Mutational analysis of a nanobody designed against the prefoldin alpha subunit

Target, prefoldin alpha subunit from Blastocladiales: MAEAAFQKMLEEIQAKSSEYNRQLVQVRTQIQLKERERKVSEIQIRELEAAGTKTNTFVSVGKMFLQMPQPTIVNQLQMKVASLADDVAVLTKKQAYLVKSVADCQSALNEAIKQMQSA

Starting nanobody: QVQLVESGGALVQPGGSLRLSCAASGFISRISIARWYRQAPGKEREWVAGMIPRLDIKSYEDSVKGRFTISRDDARNTVYLQMNSLKPEDTAVYYCNVFSDRNYWGQGTQVTVSS

Modelled complex:
Amino acid sequence: MAEAAFQKMLEEIQAKSSEYNRQLVQVRTQIQLKERERKVSEIQIRELEAAGTKTNTFVSVGKMFLQMPQPTIVNQLQMKVASLADDVAVLTKKQAYLVKSVADCQSALNEAIKQMQSA
Amino acid sequence: QVQLVESGGALVQPGGSLRLSCAASGFISRISIARWYRQAPGKEREWVAGMIPRLDIKSYEDSVKGRFTISRDDARNTVYLQMNSLKPEDTAVYYCNVFSDRNYWGQGTQVTVSS
């Protein structure tokens, strides 16, 4: 018959593990979303730069300069890409912490069972 | 030949406080689980408190919750039980149990709460 206090400790370990896994799913989802948004922004930068190059070719026609897509738009997208990369770096550190925390819960659970079996 | 040694047991009046200590006589590995048990005369040994330091988990038997606190000194690898608001029913021999690479038990320390 298992000791009631021992069962209570097992339940607490399992509760911590469940919460860490829940947070891990959330963090992984946020990383995926931010990486997708970063890739979309990078494509937008490439498309604007390509369009500007073609427009420059036509601008040589006369005394008029057509305004190219402004460096401001490309700069804003570059800043967004950098911000998303920073966000992913922070989330990646949190992910590593949560992975280790889940592993610690598993180790503690295994040790608690081993102790009960040797007692 | 390592043994755990409990200390701090004494005779105290109801409402008093005591702090029990549990230390090894030699080297033991990092403590994974620590527990305190007690046994009153003619009764079975019962669990009092436990902790899992890695997860910062502490748990207590209902009758001591709020009065007793289990703790560990990381540097000294020593386990404590702070007992406050002591009652006559807390009278027992208190035993320390530590698991690291295996189970270690102490010999017990007597706590008596009496007028």

The site is mostly helical and joins two stretches of the target, Met1 to Lys16 and Asp104 to Ala119. Numbering runs sequentially along each chain, rather than by an antibody scheme. All structures and binding effects described here are computed, and none is measured. Each trial mutates the baseline, the best nanobody so far and initially the starting one, and is judged against it.

1. I57Y replaces a CDR2 isoleucine lying against target Glu12, Ile13 and Lys16. Predicted affinity goes down. The variant cannot be placed reliably, though the aromatic ring may be too broad for this spot.

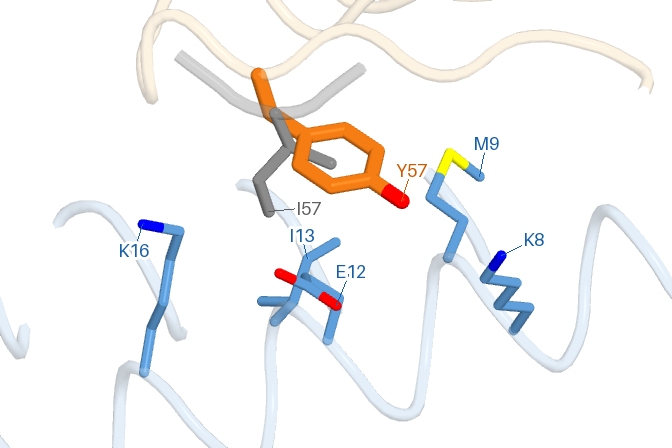
Mutation I57Y near target Glu12, Ile13 and Lys16, with the old side chain gray, the new one orange and target residues blue. In every panel, a dashed line is a polar contact in that particular model; the text counts only contacts that most of the models share.

2. S32I enlarges a CDR1 serine that touches target Glu111. In a word, the prediction is worse. Its pose is uncertain, but a branched hydrophobic group could crowd the glutamate.

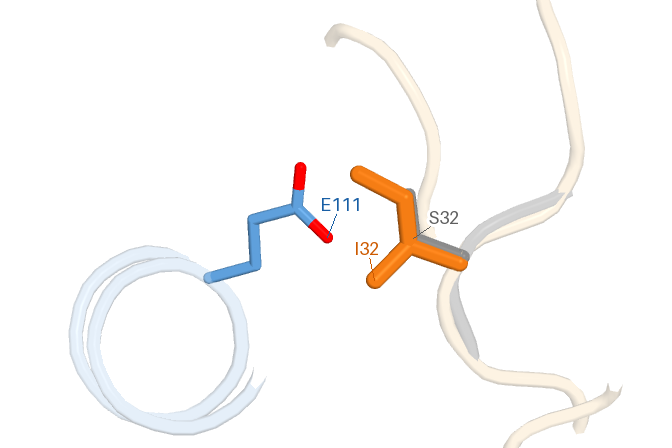
S32I overlaid on the baseline pose, beside target Glu111.

3. N103S shortens a CDR3 asparagine that hydrogen-bonds to target Ser118 and Gln115, including the latter's backbone. In predicted binding, the variant is impaired. No dependable structure emerges; serine probably cannot span the same partners.

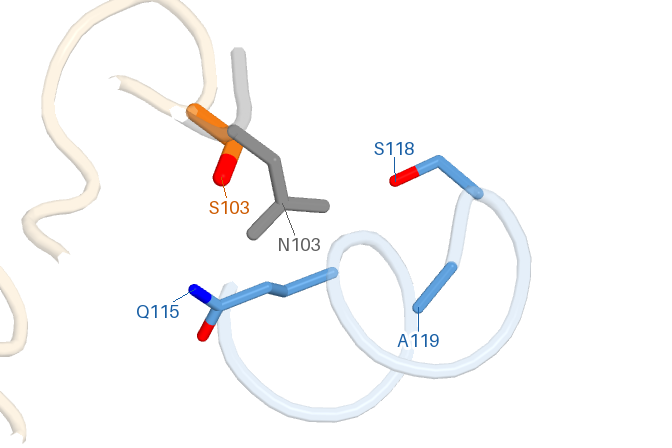
N103S with target Gln115, Ser118 and Ala119.

4. R54S and I57M alter two CDR2 residues, the arginine touching target Asp104 and the isoleucine meeting Glu12, Ile13 and Lys16. Computed affinity drops sharply. The complex is unresolved, and although losing a positive charge near an aspartate could matter, the two effects cannot be separated.

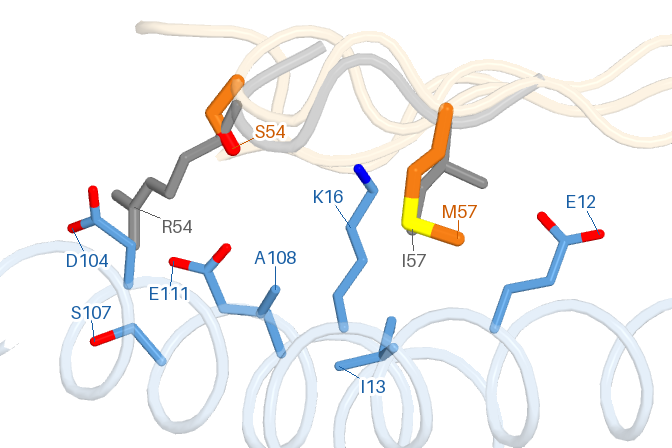
R54S and I57M overlaid on the baseline pose, with target Glu12, Ile13, Lys16 and Asp104.

5. R54N changes the same arginine beside target Asp104, while K58R replaces a CDR2 lysine that only grazes target Glu12. The pair is predicted to be far worse. Its placement is unreliable. K58R conserves charge, so suspicion falls on R54N, but neither is tested alone.

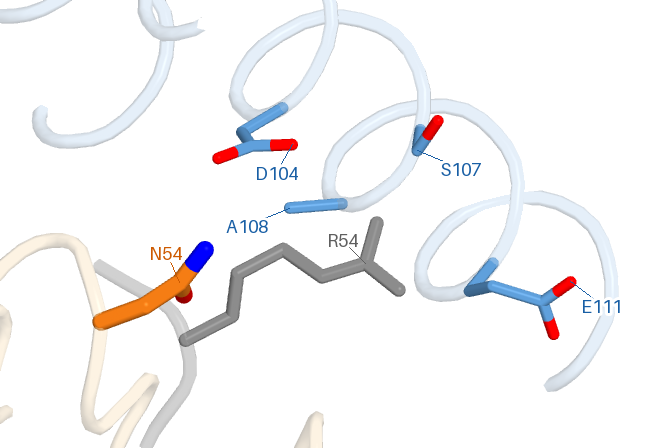
R54N with target Asp104, Ser107, Ala108 and Glu111.

6. R54Y alone exchanges the arginine at target Asp104 for a neutral aromatic residue. Modelled binding is severely impaired. There is no trustworthy pose, but the loss now belongs to position 54, suggesting that bulk cannot replace a flexible cation beside this acidic surface.

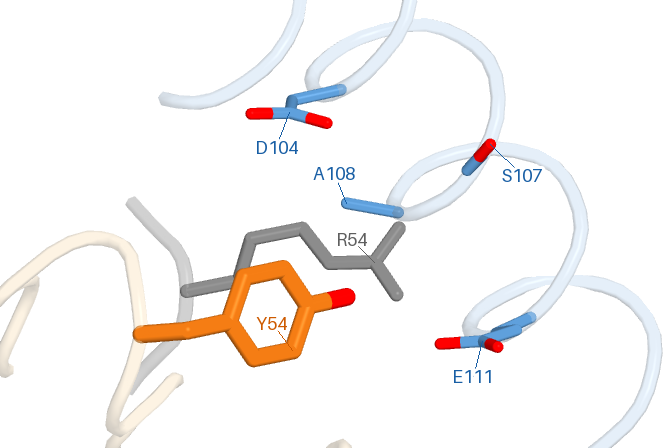
R54Y overlaid on the baseline pose, near target Asp104 and Glu111.

7. S32N and R54N put asparagines where serine meets target Glu111 and arginine meets target Asp104. Expected affinity falls. The geometry remains undetermined, and either added size at 32 or lost charge at 54 could contribute.

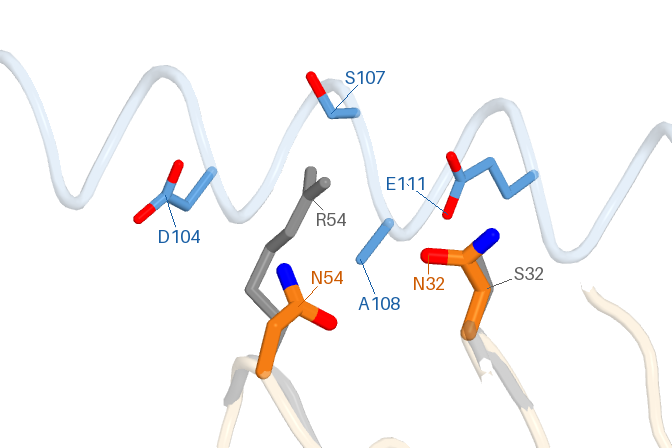
S32N and R54N overlaid on the baseline pose, with target Asp104 and Glu111.

8. I52F replaces a CDR2 isoleucine resting on target Met9 and Ile13. The computed verdict is worse. The variant finds no clear position. Since phenylalanine is also hydrophobic, size or shape is the likely difficulty.

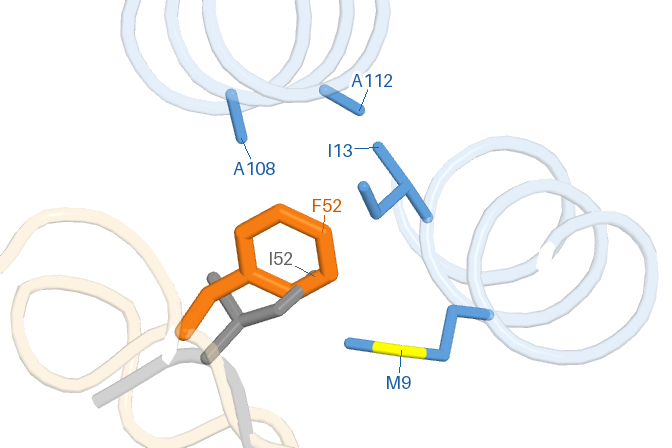
I52F with target Met9, Ile13, Ala108 and Ala112.

9. L55W enlarges a CDR2 leucine that bridges both target stretches, touching Ile13, Lys16, Asp104, Cys105 and Ala108. Predicted binding is greatly weakened. No credible complex results, perhaps because the indole does not fit the space between the helices.

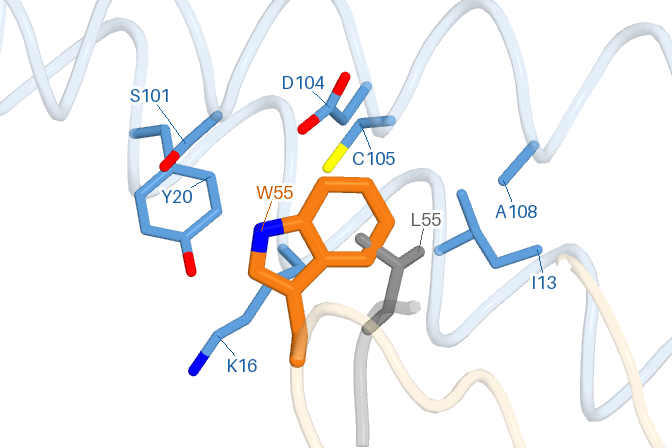
L55W among target Ile13, Lys16, Asp104, Cys105 and Ala108.

10. F99H changes a CDR3 phenylalanine lying against target Glu111, Lys114 and Gln115. Computed affinity is down by a wide margin. The pose is doubtful, but a polar ring may cover the aliphatic parts of these side chains poorly.

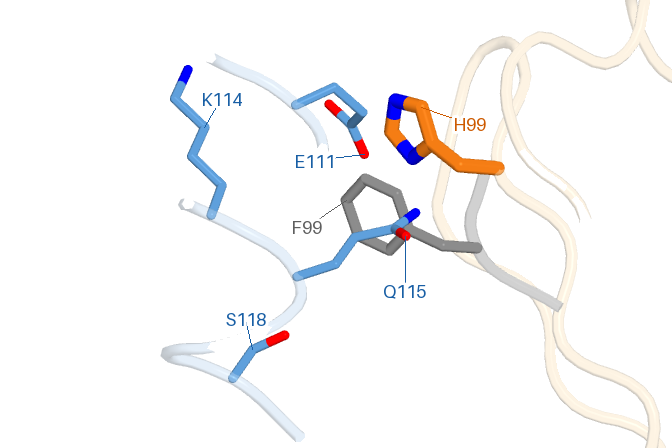
F99H with target Glu111, Lys114 and Gln115.

11. S59M lengthens a CDR2 serine whose only partner is target Lys8. In short, the prediction is better. Methionine keeps that contact and reaches target Met9 and Glu12, while the backbone of nanobody Leu55 gains a hydrogen bond to target Lys16. The longer chain probably buries more of the helix, and this variant becomes the baseline.

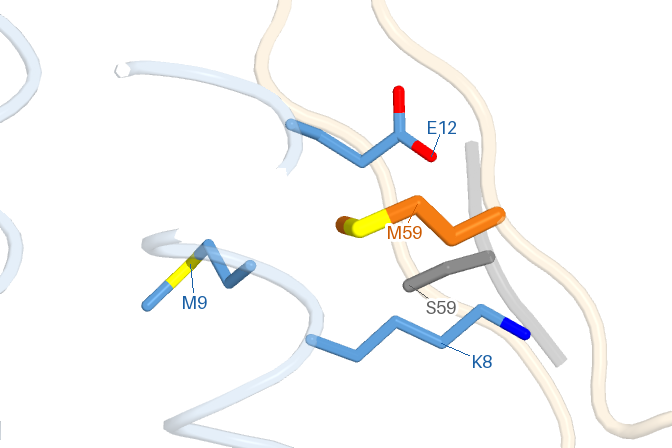
S59M with target Lys8, Met9 and Glu12.

12. I52E puts a charge where isoleucine meets target Met9 and Ile13, and M59S reverts the methionine spanning target Lys8, Met9 and Glu12. Modelled binding is heavily impaired. No firm pose is found. The reversion gives up the previous gain, and a carboxylate on a nonpolar patch may add to the cost.

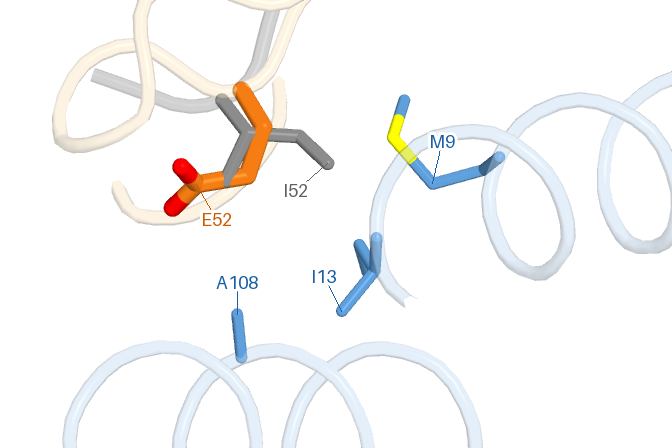
I52E with target Met9, Ile13 and Ala108.

13. N103I replaces the asparagine hydrogen-bonded to target Gln115 and Ser118. Predicted affinity falls steeply. Isoleucine still touches Gln115 but makes none of those bonds. Elsewhere, nanobody Ile33 and Arg35 gain contact with target Glu111 and Gln115 respectively, while nanobody Ser32 leaves Glu111 and Arg54 leaves target Ser107. Together with N103S, this suggests that the amide's hydrogen bonds matter.

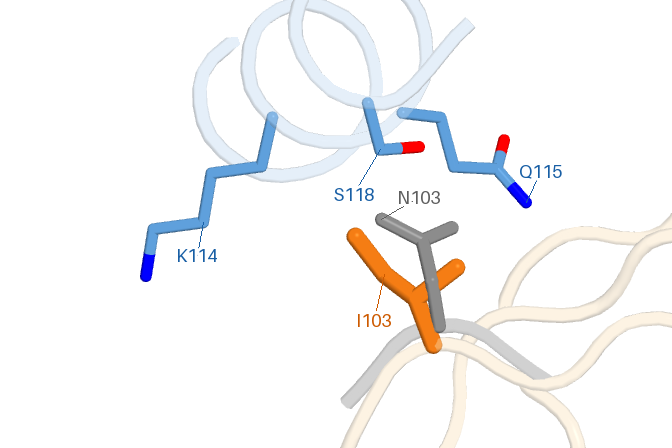
N103I with the baseline overlaid on the new pose, near target Gln115 and Ser118.

14. I52R introduces a long cation in place of the isoleucine on target Met9 and Ile13. The forecast is much worse. The arrangement is uncertain, but the substitutions at 52 together imply that this patch prefers a compact, uncharged partner.

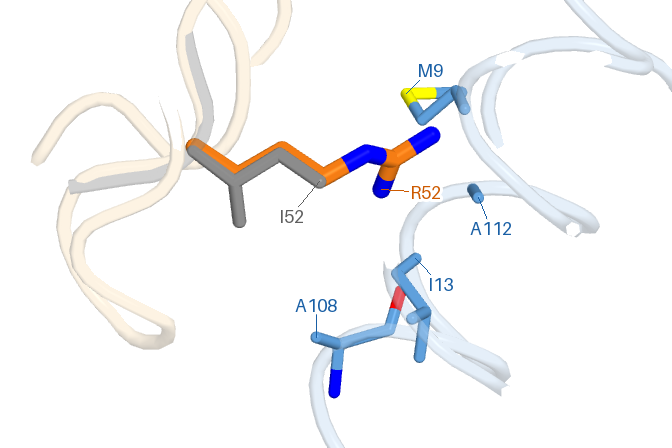
I52R overlaid on the baseline pose, with target Met9 and Ile13.

15. L55M replaces the leucine that touches target Ile13, Asp104, Cys105 and Ala108 and bonds to Lys16 through its backbone. Predicted binding is strongly impaired. No reliable model explains so large a loss from so mild a change, although with L55W it suggests that leucine's particular shape matters.

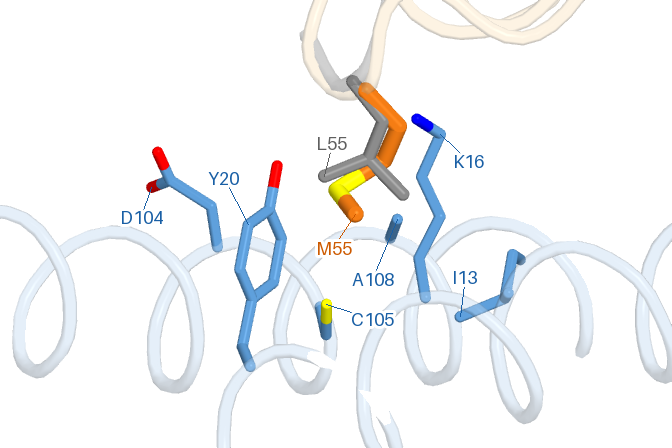
L55M with target Ile13, Lys16, Asp104, Cys105 and Ala108.

16. S32A and I33L alter neighbouring CDR1 residues, the serine touching target Glu111 and the isoleucine now touching target Met9, Ala112 and Gln115. Computed affinity goes up. Alanine keeps Glu111, and leucine keeps Met9 and Gln115 but leaves Ala112. Nanobody Arg54 and Asn103 add contacts with target Ala108 and Gln115 respectively. Nanobody Ile57 loses target Ile13, and the hydrogen bonds from nanobody Leu55 to Lys16 and Asn97 to Gln115 disappear. These mixed changes do not explain the gain, and neither mutation can be credited alone. Both enter the baseline.

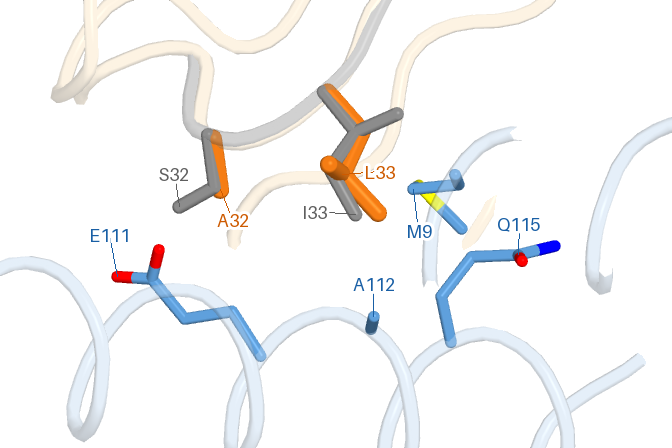
S32A and I33L with target Met9, Glu111, Ala112 and Gln115.

17. R35H shortens a CDR1 arginine that, in this baseline, hydrogen-bonds to target Gln115. Summed up, the prediction is better. Histidine retains the bond and also touches target Met9. Nanobody Tyr37 reaches target Met1 and Asn97 regains its bond to Gln115, although Asn103 loses its added packing there. A compact polar ring seems to suit this meeting of polar and nonpolar surfaces, and R35H is carried forward.

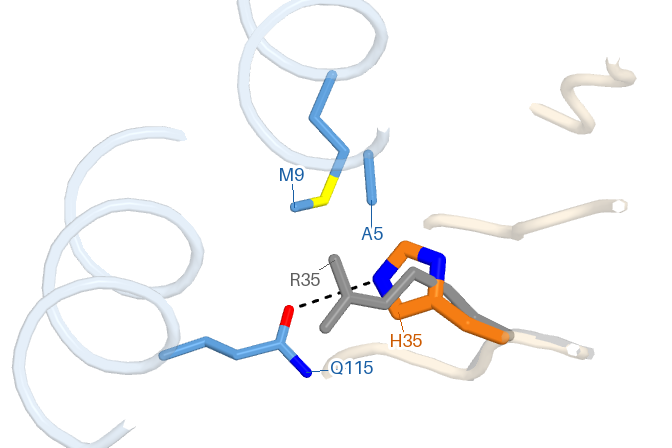
R35H with target Ala5, Met9 and Gln115.

18. F99L makes an aliphatic residue of the phenylalanine against target Glu111, Lys114 and Gln115. Predicted binding is essentially unchanged. Leucine keeps Glu111 and Gln115 but loses Lys114, and nanobody Asn103 loses its bond to the Gln115 backbone. Set beside F99H, this suggests that hydrophobicity matters more here than a ring. The baseline keeps phenylalanine.

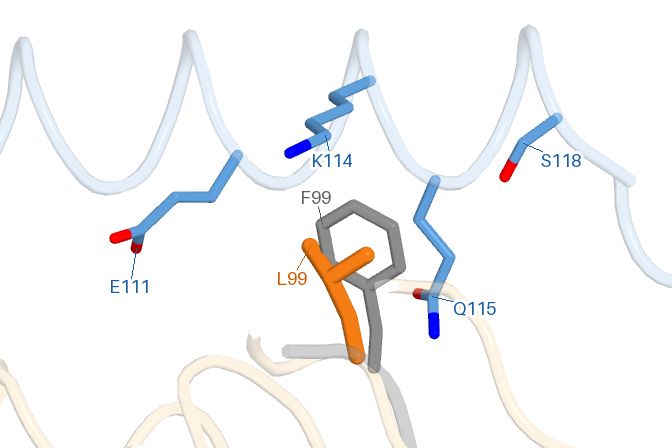
F99L with target Glu111, Lys114 and Gln115.

The best design carries S32A, I33L, R35H and S59M. It is predicted to bind far better than the starting nanobody, although its modelled interface is only moderately certain.

Final nanobody: QVQLVESGGALVQPGGSLRLSCAASGFISRIALAHWYRQAPGKEREWVAGMIPRLDIKMYEDSVKGRFTISRDDARNTVYLQMNSLKPEDTAVYYCNVFSDRNYWGQGTQVTVSS

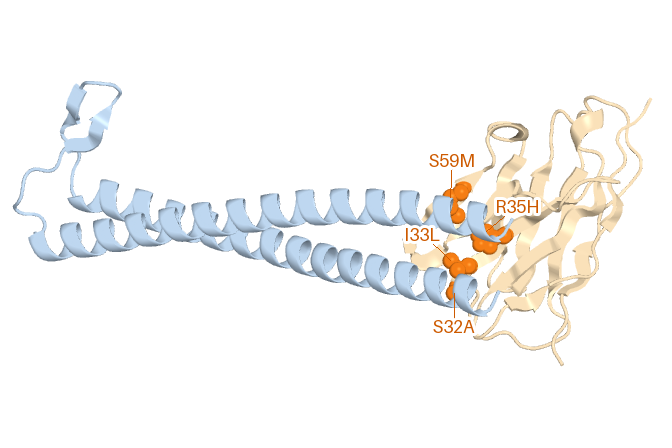
The final complex, with the target pale blue, the nanobody pale orange and side chains that differ from the start as orange spheres.

Against this target, the predictions favor a closely fitted hydrophobic centre. Nanobody Ile52 and Leu55 cover the patch around target Met9, Ile13 and Ala108, with Ile57 alongside and a long, flexible Met59 reaching target Lys8, Met9 and Glu12. Position 54 appears to need arginine, which in the final model forms salt bridges with target Asp104 and Glu111. Target Gln115 is best served by hydrogen bonds from nanobody His35, Asn97 and Asn103, with a hydrophobic phenylalanine or leucine at 99. A small Ala32 is favored in combination with Leu33.

The predictions argue against aromatic bulk at 52, 55 and 57, charge at 52, and even methionine at 55. They also disfavor larger side chains at 32, a polar ring at 99, and loss of the arginine at 54 or the amide at 103.